Target, an Arm DNA-binding domain-containing protein from Pseudomonas (possibly one domain of a longer protein): MGTRMPLTALQVKNAAPRERDYGLADGGGLFLWIRAAGGKSWRFRFRLDAKQSHISLGTVDKVTLAQARGGCARFRRRLLRSYYQ
Starting binder, an antibody Fv given as heavy-chain then light-chain variable domain: VH: DVQLQESGPSLVKPSQTLSLTCSVTGDSDSVFQLSWIRKFPGNRLEYMGYVVGSELLHYNPSLKSRISITRDTSKNQYYLDLNSVTTEDTATYYCANVLQVYWGQGTLVTVSA VL: DIVLTQSPATLSVTPGNSVSLSCRASQSVSNYLHWYQQKSHESPRLLIKAASTRMSGIPSRFSGSGSGTDFTLSINSVETEDFGMYFCQQTYSRSRTFGGGTKLEIK

Computed backbone of the complex, before any changes:
Amino acid sequence: MGTRMPLTALQVKNAAPRERDYGLADGGGLFLWIRAAGGKSWRFRFRLDAKQSHISLGTVDKVTLAQARGGCARFRRRLLRSYYQ
Amino acid sequence: DVQLQESGPSLVKPSQTLSLTCSVTGDSDSVFQLSWIRKFPGNRLEYMGYVVGSELLHYNPSLKSRISITRDTSKNQYYLDLNSVTTEDTATYYCANVLQVYWGQGTLVTVSA
Amino acid sequence: DIVLTQSPATLSVTPGNSVSLSCRASQSVSNYLHWYQQKSHESPRLLIKAASTRMSGIPSRFSGSGSGTDFTLSINSVETEDFGMYFCQQTYSRSRTFGGGTKLEIK
């Protein structure tokens, strides 16, 4: 979309639940998903053929921001290489 | 390189559940994606479904009431369960990555009384 | 479901001659149409992805064309190793489907 500043570890820690679930983008398809009931997880948005899709990369208590970025990059590389090579 | 290997029984009785395992080796990143395809006698291929990550699932509508595709992230394994089989489920079963570049060797499952 | 109709069902050819295999979709699949080869007792092999992109390691005598509903796999100067089954598959829909196949056999 437009340029956005990447998340900081502090922003991840301090993201609070709201009335509805919401997401905060990190870039490259990675975003933090915050559930209204509480709980935070990493999601990666991508296209599979003609469809936009997303997957969970784990919860913030098990997966750090750096690990989520690494996981996202590895997943993107493997999926896209297999499809477009 | 990614390597895929199907395993499970070669003979299943009607009304039972057909259960297969796909073991993935050679690239840990590939643990996030897998699909199942089967080939019937007579050379007809059917896409059964896929999983990407832990929660992005799609099942062939014709199988949706009977099929389950799951994974065990600790073992780098994926599972196919097909309930209430009949002789019409006799086929060679393949696992493949979602983009179908890498395929297992296939395993023949016969459904017979 | 999107139905893919392959024709002819069987194609007999003398090695050295060229052939074209047809795949027609019941509705547009854009370029999300892929071609596979399967020889006896082997797993399918992806030849062409996205209608026209040849996979690494696939001989240049294989080529794909078409978009929307009408697709063609062409094999120039068929070699004896090319005999077997050929399938098209669409991935435009998540309910992916295969065509019924064309058997390429020696004349």

Residues were numbered sequentially along each chain as shown. The site on the target combined a strand surface, a loop and a helical surface. The strands supplied F44, F46, L48, K51, Q52, S53 and I55, the loop between them D49 and A50, and the helices F75, R78, L79, R81, S82 and Y83. It therefore offered greasy and aromatic patches beside several positive charges and one negative charge, D49.

Nothing here was tested at the bench: the structures were computed, and every effect on binding is a model's prediction. The starting binder had no reliably modelled pose, so its contacts could not be described. Each mutant was compared with the parent, the best sequence up to that point.

## Heavy-chain D29Q

Binding with heavy-chain D29Q was predicted to improve, and the mutant became the parent. Residue 29 lies in CDR-H1. The mutation replaced a negatively charged side chain with a neutral, polar one of greater length. In the new model, Q29 made only slight contact with target R78 and R81. Because the earlier pose was unreliable, there were no old contacts to set against these. The gain was left unexplained, all the more so because an acidic residue would seem the more natural neighbor for two arginines.

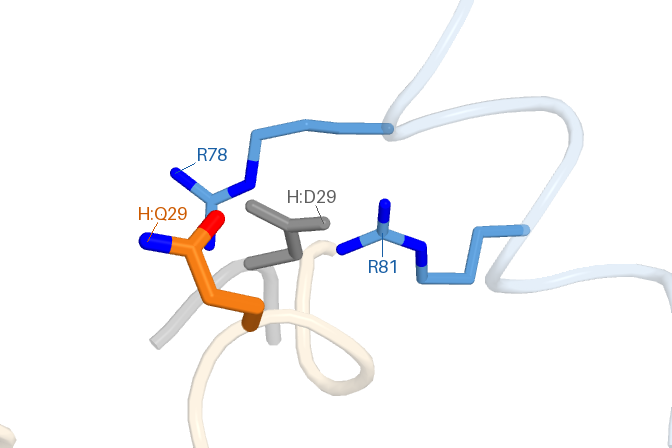
Heavy-chain residue 29 after D29Q, with the old side chain in gray, the new one in orange and target R78 and R81 in blue. Only one of the repeated predictions is pictured each time, with dashes for its possible hydrogen bonds; the text goes by what most predictions agree on, which may be fewer bonds.

## Heavy-chain Q33L/Q100L

With heavy-chain Q33L/Q100L, the binder was predicted to hold the target more firmly, and the double mutant became the parent. Q33, in CDR-H1, had made slight contact with target S82. L33 instead lay against L48, L79 and Y83, a largely nonpolar group that probably suits leucine better than glutamine. Residue 100, in CDR-H3, had no steady target contact before or after. The gain came despite the loss of two contacts elsewhere, heavy-chain L56 with F46 and V98 with S82. The contacts pointed to Q33L, but the two mutations were not separated.

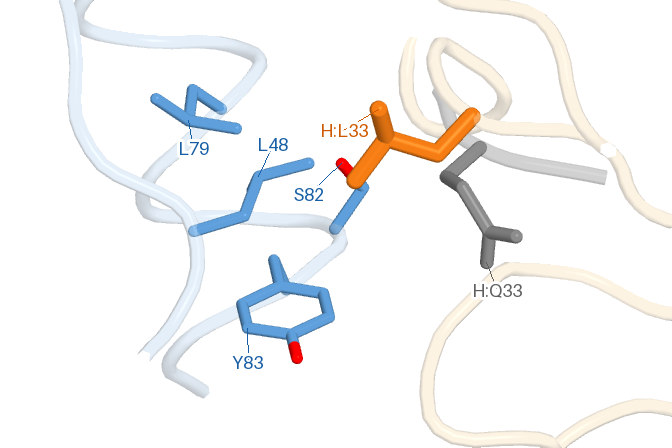
Heavy-chain Q33L beside target L48, L79, S82 and Y83.

## Heavy-chain V52S/L57P with light-chain Y32H

The sequence containing heavy-chain V52S/L57P and light-chain Y32H was predicted to bind the target far more loosely, so the parent was kept. In the parent, two CDR-H2 residues faced the strands: V52 touched F46 lightly, and L57 lay against F46 and S53. In CDR-L1, light-chain Y32 covered D49 and A50 in the loop. The mutant had no reliable pose, so the fate of these contacts is unknown. Proline restricts the backbone and may have disturbed CDR-H2, but the three mutations came together and none can be singled out.

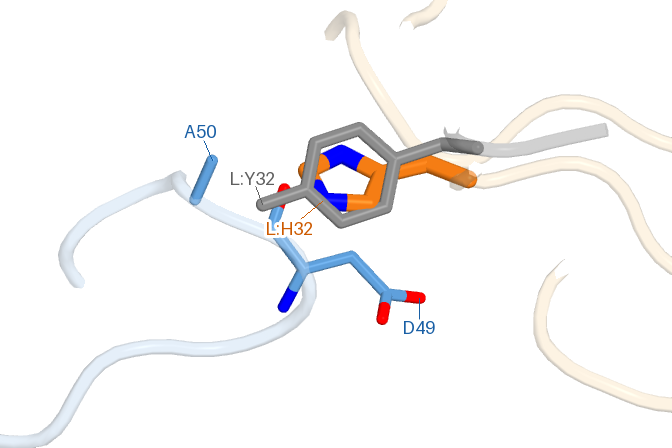
Light-chain Y32H near target D49 and A50.

## Heavy-chain L99I with light-chain Y92F

Binding with heavy-chain L99I and light-chain Y92F was predicted to hold at about the parent's level, and the parent was retained. L99, in CDR-H3, rested against target Y83, and I99 did the same. Light-chain Y92, in CDR-L3, rested against A50, and F92 kept that contact without the hydroxyl group. Both changes were conservative: one nonpolar side chain for another of the same size, and one aromatic ring for another. The preserved contacts were consistent with the small effect.

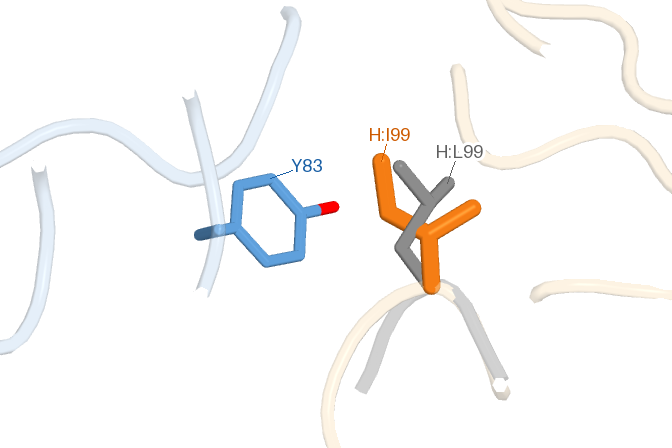
Heavy-chain L99I against target Y83.

## Heavy-chain L99A with light-chain Y92F

With heavy-chain L99A and light-chain Y92F, the binder was predicted to hold the target more firmly, and this mutant became the parent. A99 still met target Y83 despite its much smaller side chain, and light-chain F92 again lay against A50. Heavy-chain L33 gave up its own contact with Y83. The previous mutant had carried the same Y92F, so the difference between the two lay in alanine versus isoleucine at position 99. A smaller residue may fit better beside the bulky tyrosine, although the contacts alone did not show why.

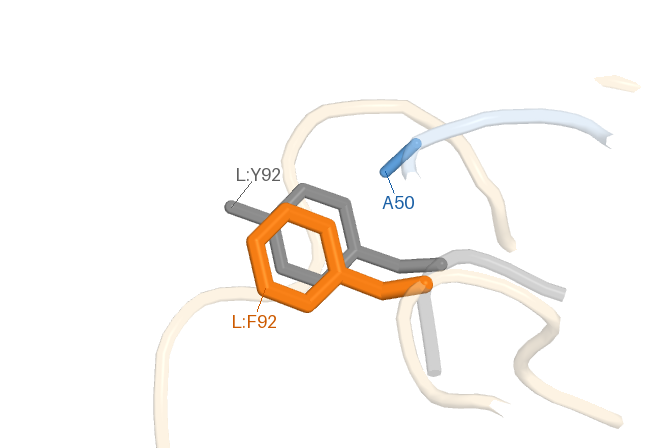
Light-chain Y92F beside target A50.

## Heavy-chain Q29D/V101N with light-chain F92Y

The sequence containing heavy-chain Q29D/V101N and light-chain F92Y was predicted to bind the target with essentially unchanged tightness, so the parent stayed in place. In CDR-H1, Q29 had contacted R78. D29 reached both R78 and R81 and formed salt bridges with them, as expected for opposite charges. Residue 101, in CDR-H3, had no steady contact in either form, and light-chain Y92 lay against A50 just as F92 had. The new salt bridges brought no clear overall gain, and the contacts did not reveal whether another change offset them.

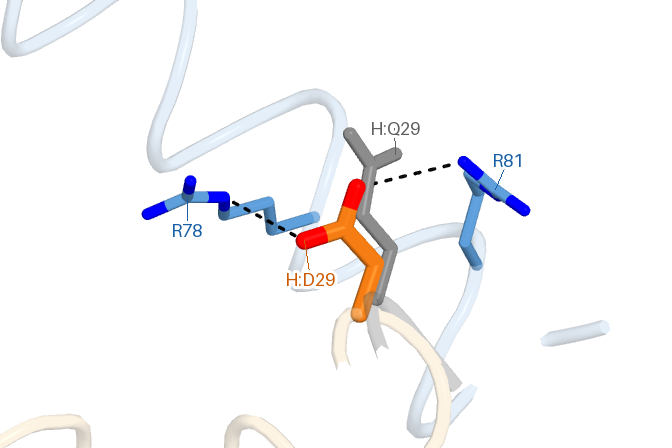
Heavy-chain Q29D, in the mutant that also carried V101N and light-chain F92Y, near target R78 and R81.

## Heavy-chain Q29D

Binding with heavy-chain Q29D alone was predicted to hold at about the same strength, and the parent was unchanged. D29 again contacted both target arginines, this time with a salt bridge to R78 only, where Q29 had contacted R78 without one. The charge pairing was chemically sensible, yet it produced no distinct predicted advantage. One possibility is that the cost of removing water from the charged groups offset much of the attraction.

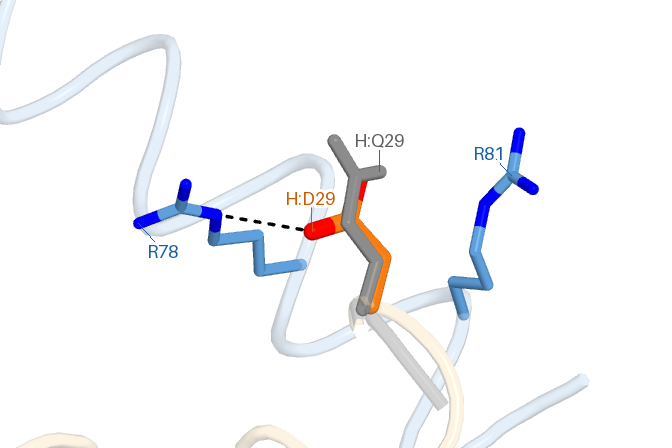
Heavy-chain Q29D as a single mutation, with target R78 and R81.

## Heavy-chain L57P with light-chain F92P

With heavy-chain L57P and light-chain F92P, the binder was predicted to hold the target far less firmly, and the parent was kept. In CDR-H2, L57 had lain against F46, while P57 had no steady target contact. In CDR-L3, F92 had lain against A50, while P92 only grazed A50 and K51. Nearby, light-chain R94 lost its side-chain hydrogen bond to the backbone of Q52 and sat close to K51, which carries the same charge. Proline's restricted backbone may have disturbed one or both loops, but the pair did not show which substitution mattered more.

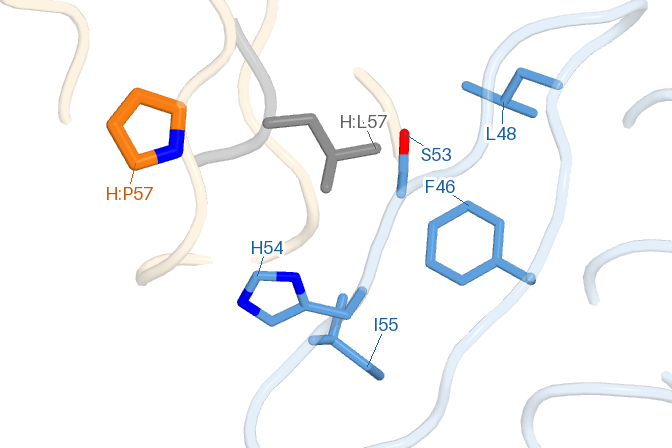
Heavy-chain L57P near target F46, L48, S53, H54 and I55.

## Heavy-chain S30G/L33I/Y50D

The sequence containing heavy-chain S30G/L33I/Y50D was predicted to bind the target more loosely, so the parent remained. In CDR-H1, S30 had made slight contact with S82, and L33 had lain against L48 and L79. G30 made no steady contact, and I33 only brushed L79. In CDR-H2, Y50 had touched L48 lightly, whereas D50 did not; a charged residue is poorly suited to a nonpolar neighbor. Contacts from heavy-chain Q29 to R78, from N97 to the backbone of S82 and from light-chain R94 to the backbone of Q52 also disappeared. The loss was broad, and no single mutation could be blamed.

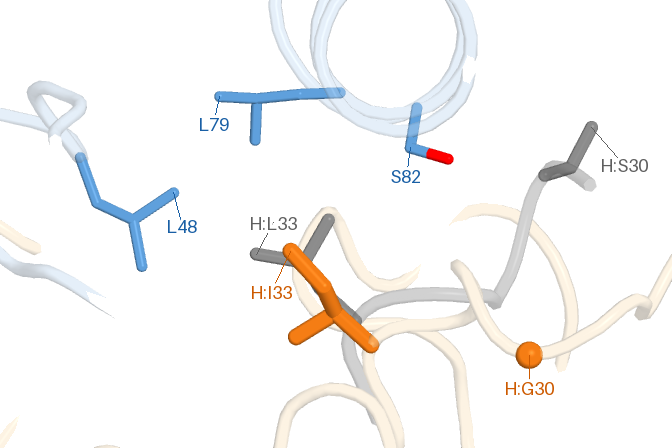
Heavy-chain L33I and S30G near target L48, L79 and S82.

## Light-chain T91A

Binding with light-chain T91A was predicted to worsen, and the parent was kept. T91, in CDR-L3, had both contacted target D49 and formed a hydrogen bond with it. A91 only skimmed D49 and A50. Alanine lacks the hydroxyl group needed for a side-chain hydrogen bond, and losing that polar partner for D49 probably explains the decline. This was a single mutation, so the effect belonged to position 91.

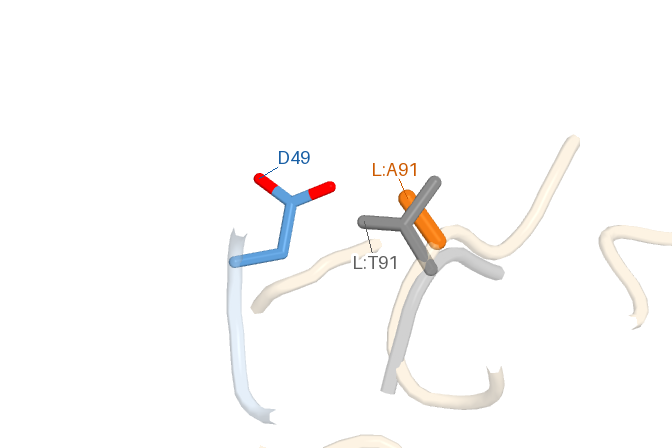
Light-chain T91A beside target D49.

## Heavy-chain F32A/E55L with light-chain F92V

With heavy-chain F32A/E55L and light-chain F92V, the binder was predicted to hold the target far less firmly, so the parent stayed. In the parent, F32 of CDR-H1 lay against F75 and R78, E55 of CDR-H2 lay against I55, and light-chain F92 of CDR-L3 lay against A50. The mutant had no reliable pose in which to follow these contacts. Two aromatic rings were lost at once, which may have removed much of the nonpolar contact surface, but the three mutations were not separated.

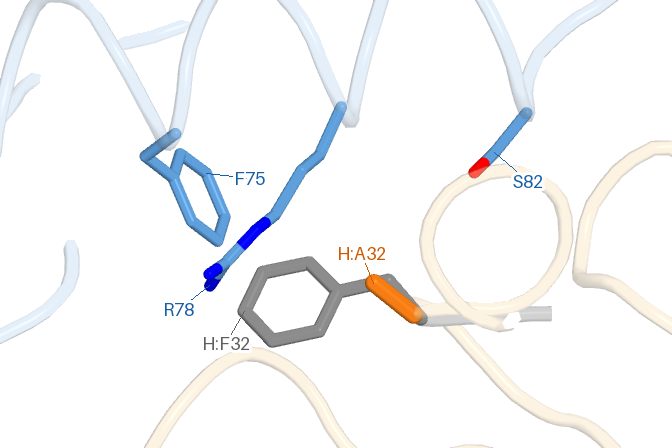
Heavy-chain F32A near target F75, R78 and S82.

## Heavy-chain L57N

The sequence containing heavy-chain L57N was predicted to bind the target with about the same tightness, and the parent was not replaced. L57 had rested against F46, whereas the polar N57 made no steady contact. Its neighbors in CDR-H2 shifted their contacts: heavy-chain E55 met F75 and L56 met F46. Heavy-chain Q29 lost its contact with R78. The new contacts may have compensated for those lost, so the leucine contact at position 57 did not appear essential in itself.

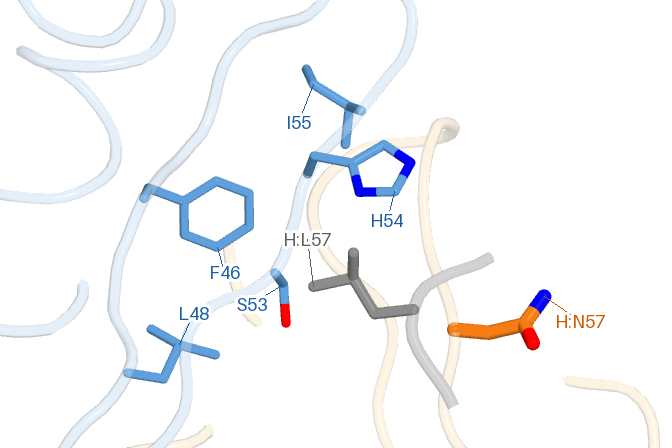
Heavy-chain L57N near target F46, L48, S53, H54 and I55.

## Heavy-chain Q29D/E55D/L56V

Binding with heavy-chain Q29D/E55D/L56V was predicted to improve, and the triple mutant became the parent. D29 contacted R78 and R81 and formed salt bridges with both. In CDR-H2, the shorter D55 touched I55 more lightly than E55 had, and residue 56 had no steady contact as either leucine or valine. Q29D alone had made little difference, so the gain probably depended on E55D, L56V or the combination. The contacts did not settle which.

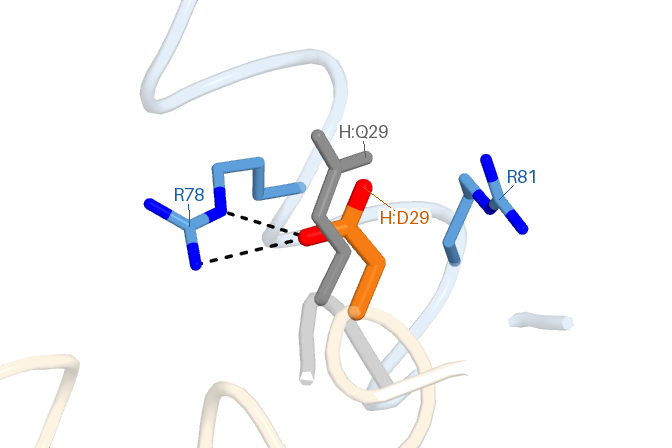
Heavy-chain Q29D, in the mutant that also carried E55D and L56V, near target R78 and R81.

## Light-chain R96I

With light-chain R96I, the binder was predicted to hold the target less firmly, and the parent was kept. R96, in CDR-L3, had lain against Y83 and formed a hydrogen bond with it. I96 had no steady target contact. Two hydrogen bonds appeared nearby, one from the backbone of light-chain T91 to K51 and one from R94 to S53, but they did not make up the predicted loss. Isoleucine cannot form a side-chain hydrogen bond, which probably accounts for part of the decline.

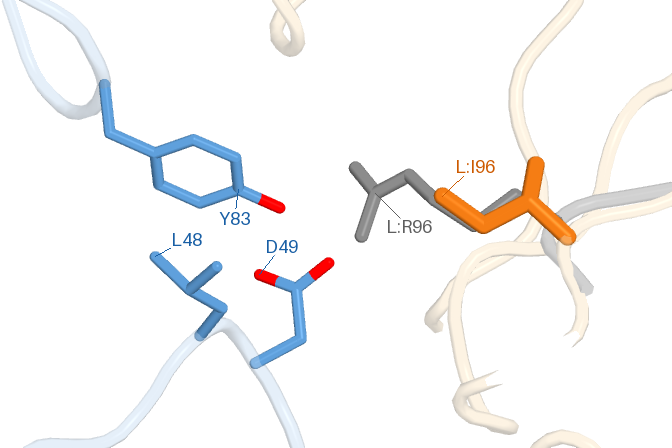
Light-chain R96I near target L48, D49 and Y83.

## Heavy-chain V52L

The sequence containing heavy-chain V52L was predicted to bind the target more tightly, and it became the parent. V52, in CDR-H2, had rested against F75. The larger L52 kept that contact and added F46 and I55, probably making better use of a nonpolar patch shared by strand and helix. Light-chain R96 also gained a salt bridge with D49, while heavy-chain L33 lost its contact with L79. The mutation was tested alone, so the improvement followed from V52L, including its effects elsewhere.

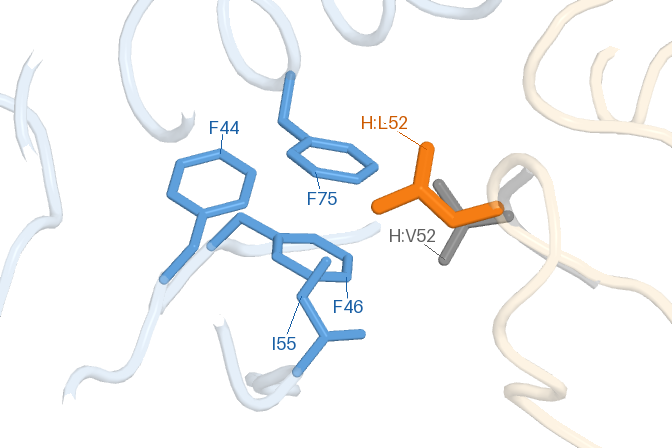
Heavy-chain V52L among target F44, F46, I55 and F75.

## Heavy-chain V31P/L52I with light-chain S93G

Binding with heavy-chain V31P/L52I and light-chain S93G was predicted to worsen greatly, so the parent was retained. I52 kept the contacts of L52 with F46, I55 and F75, and light-chain G93 touched K51 as lightly as S93 had. In CDR-H1, residue 31 moved from slight contact with S82 to firmer contact with F75. Around it, D29 lost its salt bridge with R78 and its contact with R81, and the backbone hydrogen bond from S30 to S82 vanished. D27 gained a salt bridge with R78. Proline may have disturbed CDR-H1, but the mutations were not tested separately.

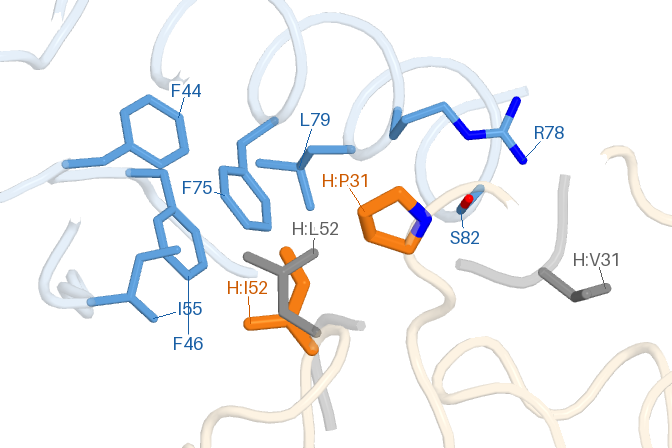
Heavy-chain L52I and V31P near target F44, F46, I55, F75, R78, L79 and S82.

## Final binder and what the target favored

The best predicted sequence was the parent established by heavy-chain V52L, ranked far above the starting binder and modelled with a confident interface: VH: DVQLQESGPSLVKPSQTLSLTCSVTGDSDSVFLLSWIRKFPGNRLEYMGYVLGSDVLHYNPSLKSRISITRDTSKNQYYLDLNSVTTEDTATYYCANVALVYWGQGTLVTVSA VL: DIVLTQSPATLSVTPGNSVSLSCRASQSVSNYLHWYQQKSHESPRLLIKAASTRMSGIPSRFSGSGSGTDFTLSINSVETEDFGMYFCQQTFSRSRTFGGGTKLEIK

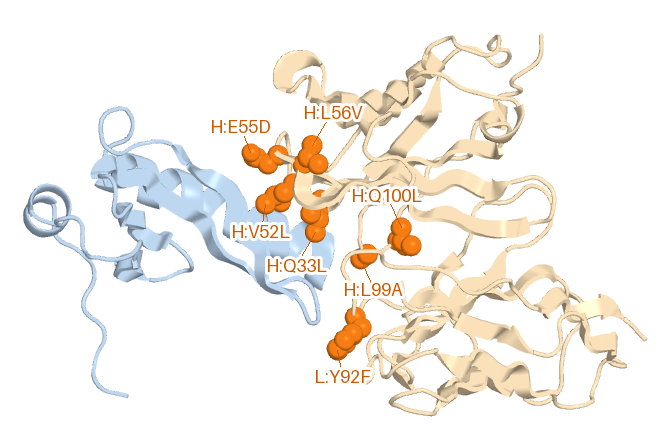
The whole modelled complex, with the target in pale blue, the binder in pale orange and the side chains that differ from the start as orange spheres.

The predictions favored a nonpolar center. Heavy-chain residue 52 was best as leucine, facing F46, I55 and F75. Heavy-chain L33 suited L48 and Y83, although its arrival coincided with Q100L. Aromatic F32 lay against F75 and R78, and its removal featured in a failed combination. At position 99, alanine was favored over isoleucine beside Y83 when light-chain F92 was present.

Around that center, polar and charged groups mattered. On the light chain, T91 was favored for its hydrogen bond with D49, and R96 for its contacts with Y83 and, in the final model, a salt bridge with D49. Light-chain R94 contacted K51 and bonded with Q52 and S53, but was never mutated. An aromatic residue at light-chain position 92 suited A50, with tyrosine and phenylalanine not clearly separated.

Heavy-chain D29 made a sensible charge pair with R78, but was not clearly better than glutamine when tested alone. The benefit of D55 and V56 likewise remained tied to their combination.

The predictions advised against proline at heavy-chain position 57, which appeared in two large losses, though never alone; asparagine there was tolerated. Proline at heavy-chain position 31 and light-chain position 92 also deserved caution, again without proof from a single mutation. Removing the polar side chains of light-chain T91 or R96 was the more clearly supported mistake to avoid.